The target is a ribonuclease III domain-containing protein from Vampirovibrio, possibly a single domain of it: MSEAADSAFHNLPHPRALAFLGDAVFELFLRELAVAQGLSQSRDLHDFTTRHAKASAQVALFHQLKPHLTEAELELVRQGRNVGVGTGRRSDQAAHRQATGLEALLGALALQQPSRLSELWALARPWLFNPPGAEG

The starting binder is a 117-residue nanobody: QVQLQESGGGLVQAGGSLRLSCAASGSTSNILVMGWYRQAPGKQRELVAVISSVGTKYADSVKGRFTISRDNAKNTVYLQMDSLRPEDTAVYYCNADKGGLFGGQYWGQGTQVTVSS

Folding the sequences together gives this model.
């Protein structure tokens, strides 16, 4: 395989559109994980998905995934971050932009590299199912 | 379809050691991550250790005492548990993850580890 193929994203949509898709892709992943854990009450399902969908939780997840990302993948995150819209207070704006970066990556992978997306899900699940450090 | 069979649990005195094994069978060619979780009575299931092609990660509570390893030829993951403490008492579950959204994560039935003081 040539070195050019190792950075292979091809004719991607605008990063804003990628983040739009990636938001739904990430939400679906969280919902699957909630159901797979045996959660069934509406409150428990909602609490799980809301907790992990927060911008701060996505920032934490990105930091766990970052060592496994290729340069092309990191560039997509940067592009998504650059088009992210900061909302709320200044301290929250960086987290929202970074979350948009992760979503842009997920959108691109869903469109063009679904096997790679599957790899990232396997790497992500341990941190979402039983995250280290906080309560135990 | 992946089936996971844990073994190696049992009763052990504090300070002792156990080695858990988890053999994967079925469609195992694309398992990306394997790991161990544990659940004590009345508590949530928690991560113990995971292993993938990019390395290993441990829960802080077991770091330095437990070692995860994988024999890819046998599709088997191991958890060496040293310096066991009563708080390590739990059912230990093996996990295998092929990625993807649905049907990508598999669990064993669990093996009991009981550490007496």
């Amino acid at each position: 395989m040539s070195e050019a193929a190792d950075s292979a994203f091809h004719n991607l949509p605008h990063p804003r559109a990628l983040a739009f898709l990636g938001d739904a892709v990430f939400e679906l992943f969280l919902r699957e994980l909630a159901v797979a854990q045996g959660l069934s009450q509406s409150r428990d399902l909602h609490d799980f998905t809301t907790r992990h969908a927060k911008a701060s939780a996505q920032v934490a997840l990105f930091h766990q995934l970052k060592p496994h990302l290729t340069e092309a993948e990191l560039e997509l995150v940067r592009q998504g971050r650059n088009v992210g819209v900061g909302t709320g207070r200044r301290s929250d704006q960086a987290a929202h932009r970074q979350a948009t970066g992760l979503e842009a990556l997920l959108g691109a992978l869903a469109l063009q590299q679904p096997s790679r997306l599957s790899e990232l899900w396997a790497l992500a699940r341990p941190w979402l199912f039983n995250p280290p450090g906080a309560e135990g | 379809q992946v089936q996971l069979q844990e073994s190696g649990g049992g009763l052990v005195q504090a300070g002792g050691s156990l080695r858990l094994s988890c053999a994967a069978s079925g469609s195992t060619s694309n398992i990306l991550v394997m790991g161990w979780y544990r659940q004590a009575p009345g508590k949530q299931r928690e991560l113990v250790a995971v292993i993938s092609s990019v390395g290993t990660k441990y829960a802080d509570s077991v770091k330095g005492r437990f070692t995860i390893s994988r024999d890819n030829a046998k599709n088997t993951v191991y958890l060496q548990m040293d310096s066991l403490r009563p708080e390590d008492t739990a059912v230990y579950y093996c996990n295998a993850d092929k990625g993807g959204l649905f049907g990508g994560q598999y669990w064993g039935q669990g093996t009991q580890v009981t550490v007496s003081s």

The site is mostly helical, centred on target residues S118 to W127, with F129 in a following loop. The binder's CDR1 rests on target E119, A122 and L123, and CDR2 on H68, P126 and W127. CDR3 reaches L28, F29, E32, S118, W121 and R125, while the framework covers P126 and F129.

Nanobody numbering is sequential, and substitutions are always in the binder. Every structure and effect on binding here is computed, not measured. Each step is compared with the incumbent, the best design so far.

Step 1. In CDR3, G99 grazes target S118, A122 and R125, and the backbone of G100 hydrogen-bonds to S118 and R125. What do G99->E and G100->D do together?

Prediction: The variant scores far below the incumbent and cannot be placed reliably. The loop may lack room for both side chains, or adjacent acids may repel, but their effects cannot be separated.

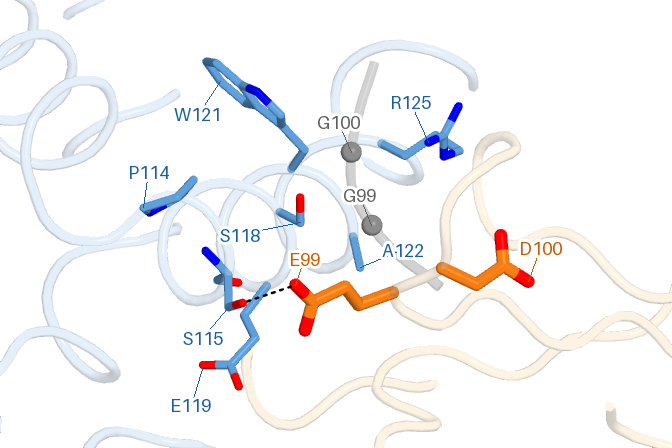
G99->E and G100->D near target S118, A122 and R125, with old side chains gray, new ones orange and target residues blue. Throughout, dashed lines are the polar contacts of just the one model drawn; the text goes by what most predictions agree on, which may be fewer bonds.

Step 2. S53 in CDR2 makes no lasting contact with the target. How does S53->R fare?

Prediction: Predicted affinity rises, and R53 is carried forward. Its only new contact is with the like-charged target R116, which does not explain the gain. Attraction to nearby target E119 may contribute.

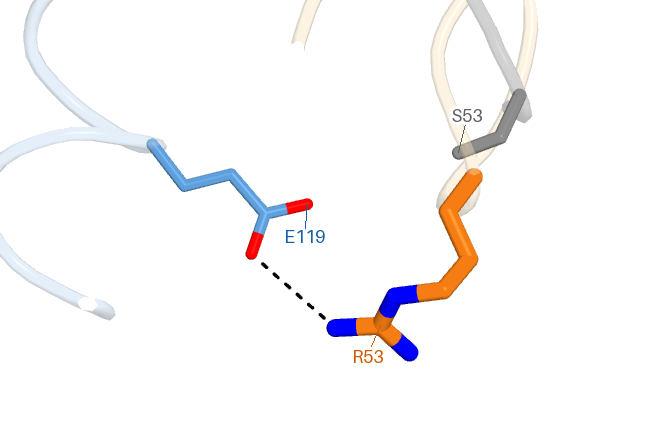
S53->R with target E119.

Step 3. Q105 in CDR3 lies against target R125. What follows from Q105->N?

Prediction: Predicted affinity falls, and the binding mode becomes uncertain. Asparagine keeps the amide but is a carbon shorter, so it may not reach R125.

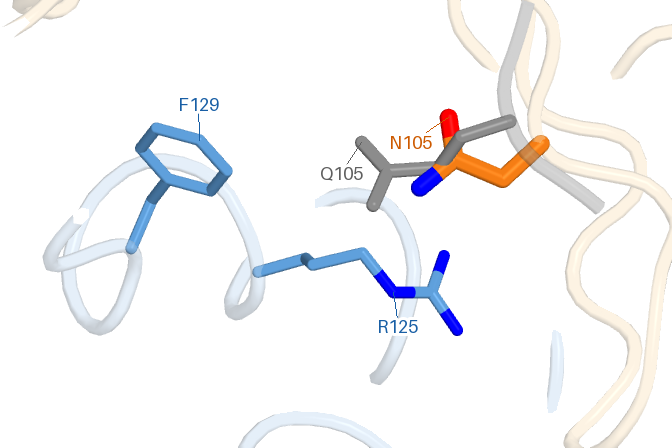
Q105->N with target R125 and F129.

Step 4. N30 in CDR1 has no consistent target contact, while K57 in CDR2 rests on target W127. What is the effect of N30->G with K57->L?

Prediction: The pair is predicted to weaken binding. G30 remains out of contact, L57 lies against target Q64 and H68 instead of W127, and binder L101 loses target F29 and W121. These losses may account for the decline, though this step cannot assign it to either substitution.

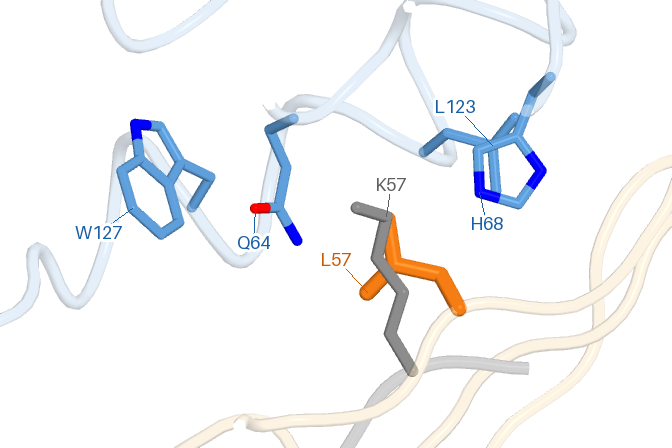
K57->L with target Q64, H68, L123 and W127.

Step 5. V33 in CDR1 sits against target A122 and L123, and Q105 against R125. What happens with V33->S and Q105->N?

Prediction: Predicted affinity is far lower, with no dependable placement. The drop exceeds that for Q105->N alone, suggesting an added cost when a small polar group replaces valine on this nonpolar patch.

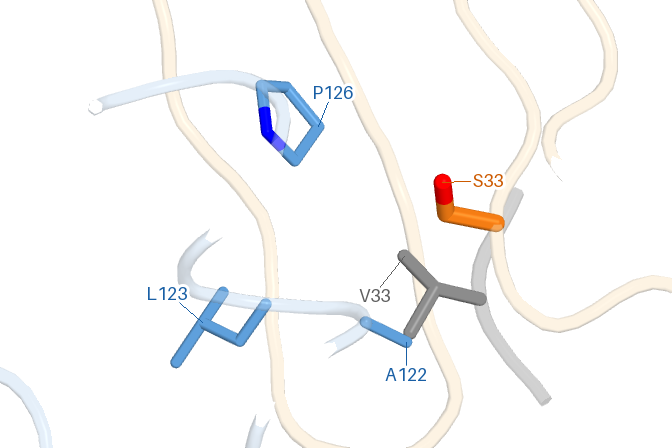
V33->S with target A122, L123 and P126.

Step 6. S52 in CDR2 only brushes target L123. How does S52->A compare?

Prediction: It scores far below the incumbent, and the model settles on no clear arrangement. So light a contact does not explain this. Alanine lacks the serine hydroxyl, which may help hold CDR2 in shape.

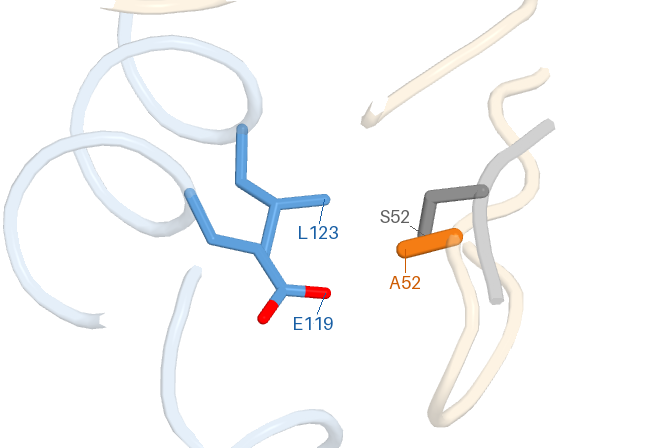
S52->A with target E119 and L123.

Step 7. K57 lies against target W127. What does K57->L do alone?

Prediction: Predicted affinity is lower, even without N30->G. L57 only skims target Q64, H68, L123 and W127, and binder L101 again loses W121. Shorter, branched leucine probably cannot lie along the tryptophan ring as lysine can.

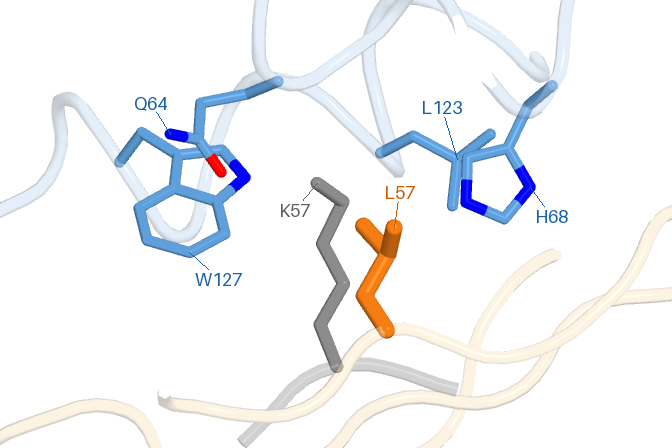
K57->L with target W127, Q64, H68 and L123.

Step 8. V54 in CDR2 contacts target H68, and Q105 contacts R125. What comes of V54->I with Q105->N?

Prediction: The combination is predicted to weaken binding greatly, leaving the docking uncertain. It does worse than Q105->N alone, so isoleucine's extra carbon may fit poorly, at least in this background.

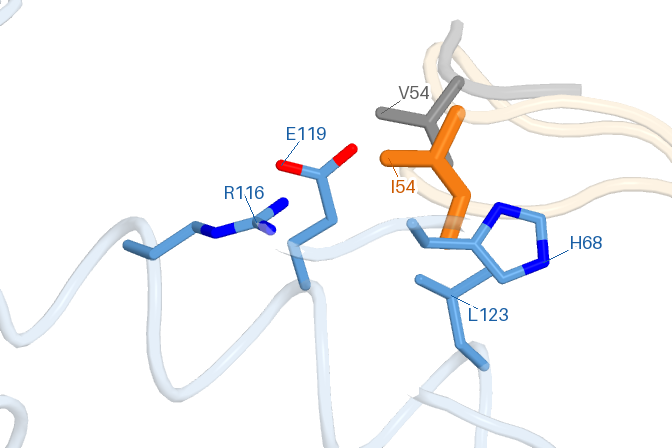
V54->I, overlaid on the earlier design's pose, with target H68, R116, E119 and L123.

Step 9. The G100 backbone hydrogen-bonds to target R125, and its CDR3 neighbour L101 nestles against L28, F29 and W121. How do G100->D and L101->R fare?

Prediction: Predicted affinity falls steeply, and no trustworthy complex emerges. Putting a charge into that hydrophobic cluster is a plausible cause, but neither substitution is tested alone.

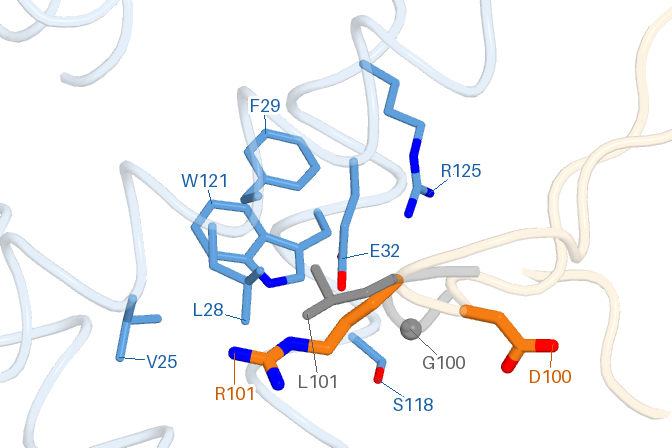
G100->D and L101->R with target L28, F29, S118, W121 and R125.

Step 10. K57 rests on target W127. What is the result of K57->F?

Prediction: The variant scores below the incumbent. F57 still meets W127, so contact alone is not enough. Phenylalanine, like leucine, lacks lysine's flexible reach and positive charge, which may suit the face of an aromatic ring.

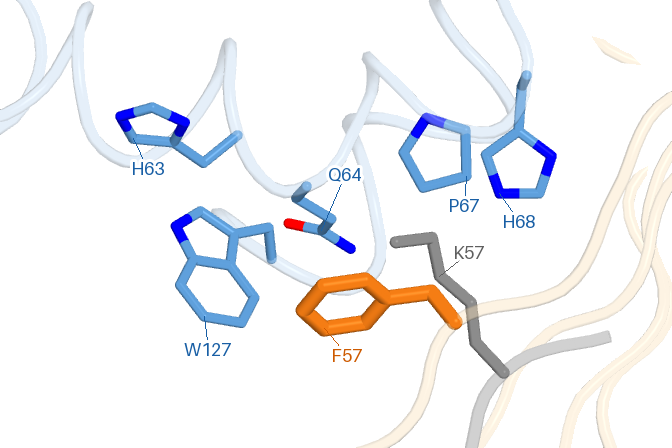
K57->F with target W127, Q64 and H68.

Step 11. G99 lightly touches target S118, A122 and R125, and L101 contacts L28, F29 and W121. What do G99->S and L101->N bring?

Prediction: Predicted affinity is much lower, and the binder's position is unresolved. Asparagine is near leucine in size but polar, so it probably suits the cluster poorly. Losing glycine at 99 could also matter.

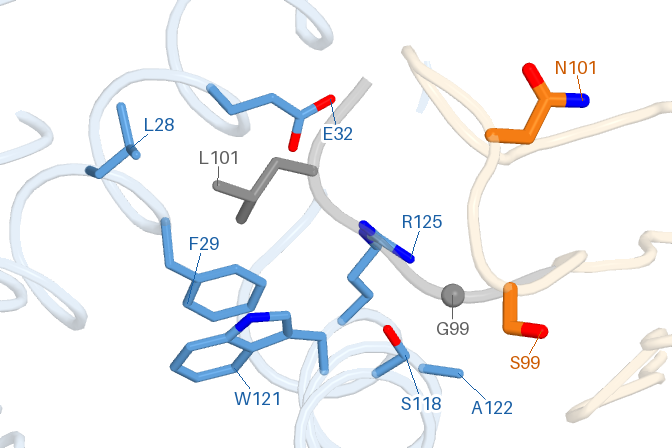
G99->S and L101->N, overlaid on the earlier design's pose, with target L28, F29, S118, W121 and R125.

Step 12. V33 covers target A122 and L123. What does V33->S do by itself?

Prediction: It scores far below the incumbent, again without a reliable placement. This substitution is enough for a drop as large in kind as that of step 5, probably because serine gives up valine's nonpolar packing.

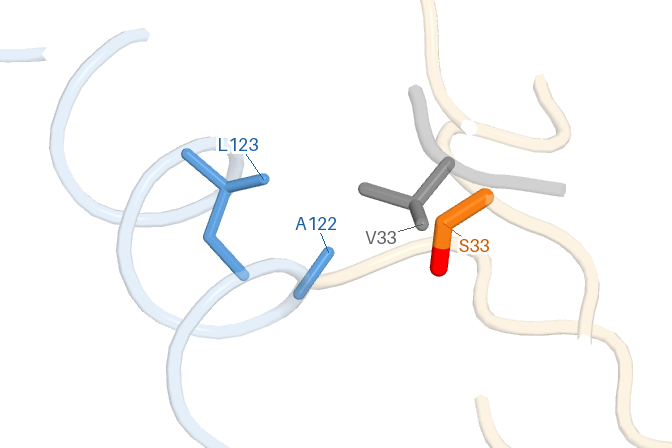
V33->S with target A122 and L123.

Step 13. V33 contacts target A122 and L123, and R53 sits near target R116. What follows from V33->T with R53->S?

Prediction: Predicted affinity falls. T33 keeps A122 but loses L123, and S53 just grazes E119. Undoing step 2 could itself explain the decline. Threonine seems better tolerated at 33 than serine, perhaps because it retains valine's branched shape.

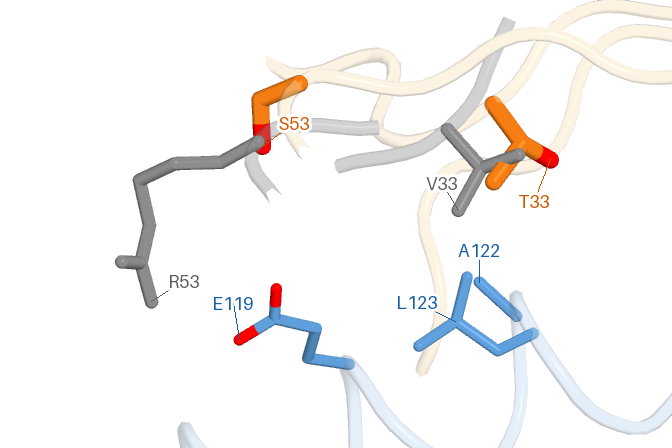
V33->T and R53->S with target E119, A122 and L123.

Step 14. L32 in CDR1 lies against target E119 and A122, and the G100 backbone bonds to R125. What is the effect of L32->I with G100->D?

Prediction: Predicted affinity rises sharply, and both substitutions join R53 in the new incumbent. I32 keeps leucine's partners. D100 hydrogen-bonds to target S118 and retains the backbone bond to R125, while the backbone of binder G99 now bonds to R125 too.

These bonds may anchor CDR3, although neither substitution can be credited alone. D100 also appears in steps 1 and 9, so those losses may owe more to E99 and R101, or to their pairing with it.

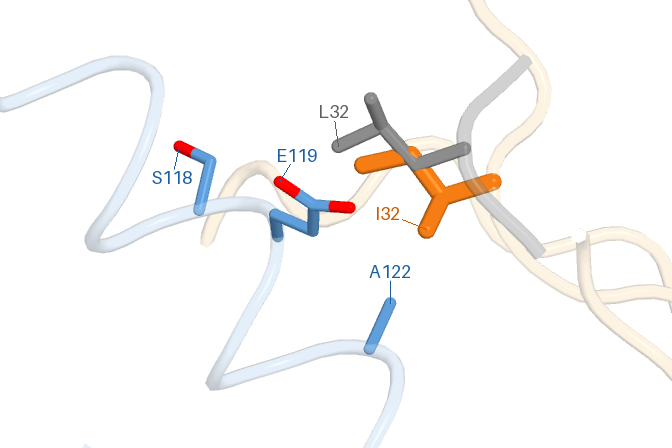
L32->I with target S118, E119 and A122.

Step 15. V54 now contacts target H68 and L123, and K57 still rests on W127. How do V54->I and K57->L fare together?

Prediction: The variant scores below the incumbent, and the binder shifts on the target. I54 trades H68 for E119 and L120 while keeping L123, and L57 leaves W127 for L123. Binder R53 moves away from R116, G99 loses its bond to R125, and L101 gains E32 but loses W121. The CDR2 changes seem to unsettle CDR3, though K57->L is already unfavourable alone.

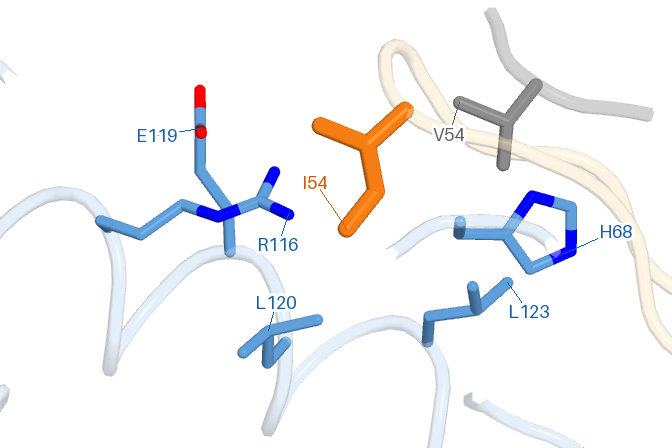
V54->I with target H68, E119, L120 and L123.

The best design is that of step 14, carrying L32->I, S53->R and G100->D: QVQLQESGGGLVQAGGSLRLSCAASGSTSNIIVMGWYRQAPGKQRELVAVISRVGTKYADSVKGRFTISRDNAKNTVYLQMDSLRPEDTAVYYCNADKGDLFGGQYWGQGTQVTVSS

It scores far above the starting binder, and its modelled interface is moderately confident. In it, R53 forms a salt bridge with target E119 while remaining near R116.

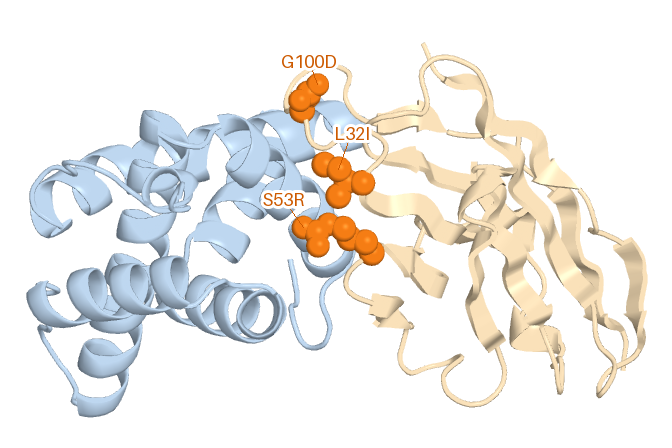
The whole final complex, with the target pale blue, the binder pale orange and side chains that differ from the start as orange spheres.

For this target, the predictions favor nonpolar packing combined with well-placed polar groups. Binder I32 and V33 cover the helix around target A122, L101 sits against L28, F29 and W121, and F102 meets L28 and E32. Framework L47 and CDR2 V50 cover target P126, and Y37 and R45 flank F129, though these four and F102 are never varied.

Target R125 is the polar hub, with a salt bridge from binder D97, backbone bonds from G99 and D100, and contact from Q105. D100, favored in combination with I32, also bonds to target S118. In CDR2, the predictions favor serine at 52, arginine at 53 near target E119, compact valine at 54 and lysine at 57 against target W127.

They disfavor serine at 33, alanine at 52, leucine or phenylalanine at 57, and a shorter amide at 105. On weaker evidence, from paired substitutions only, they also argue against polar or charged residues at 101, isoleucine at 54 and replacing glycine at 99.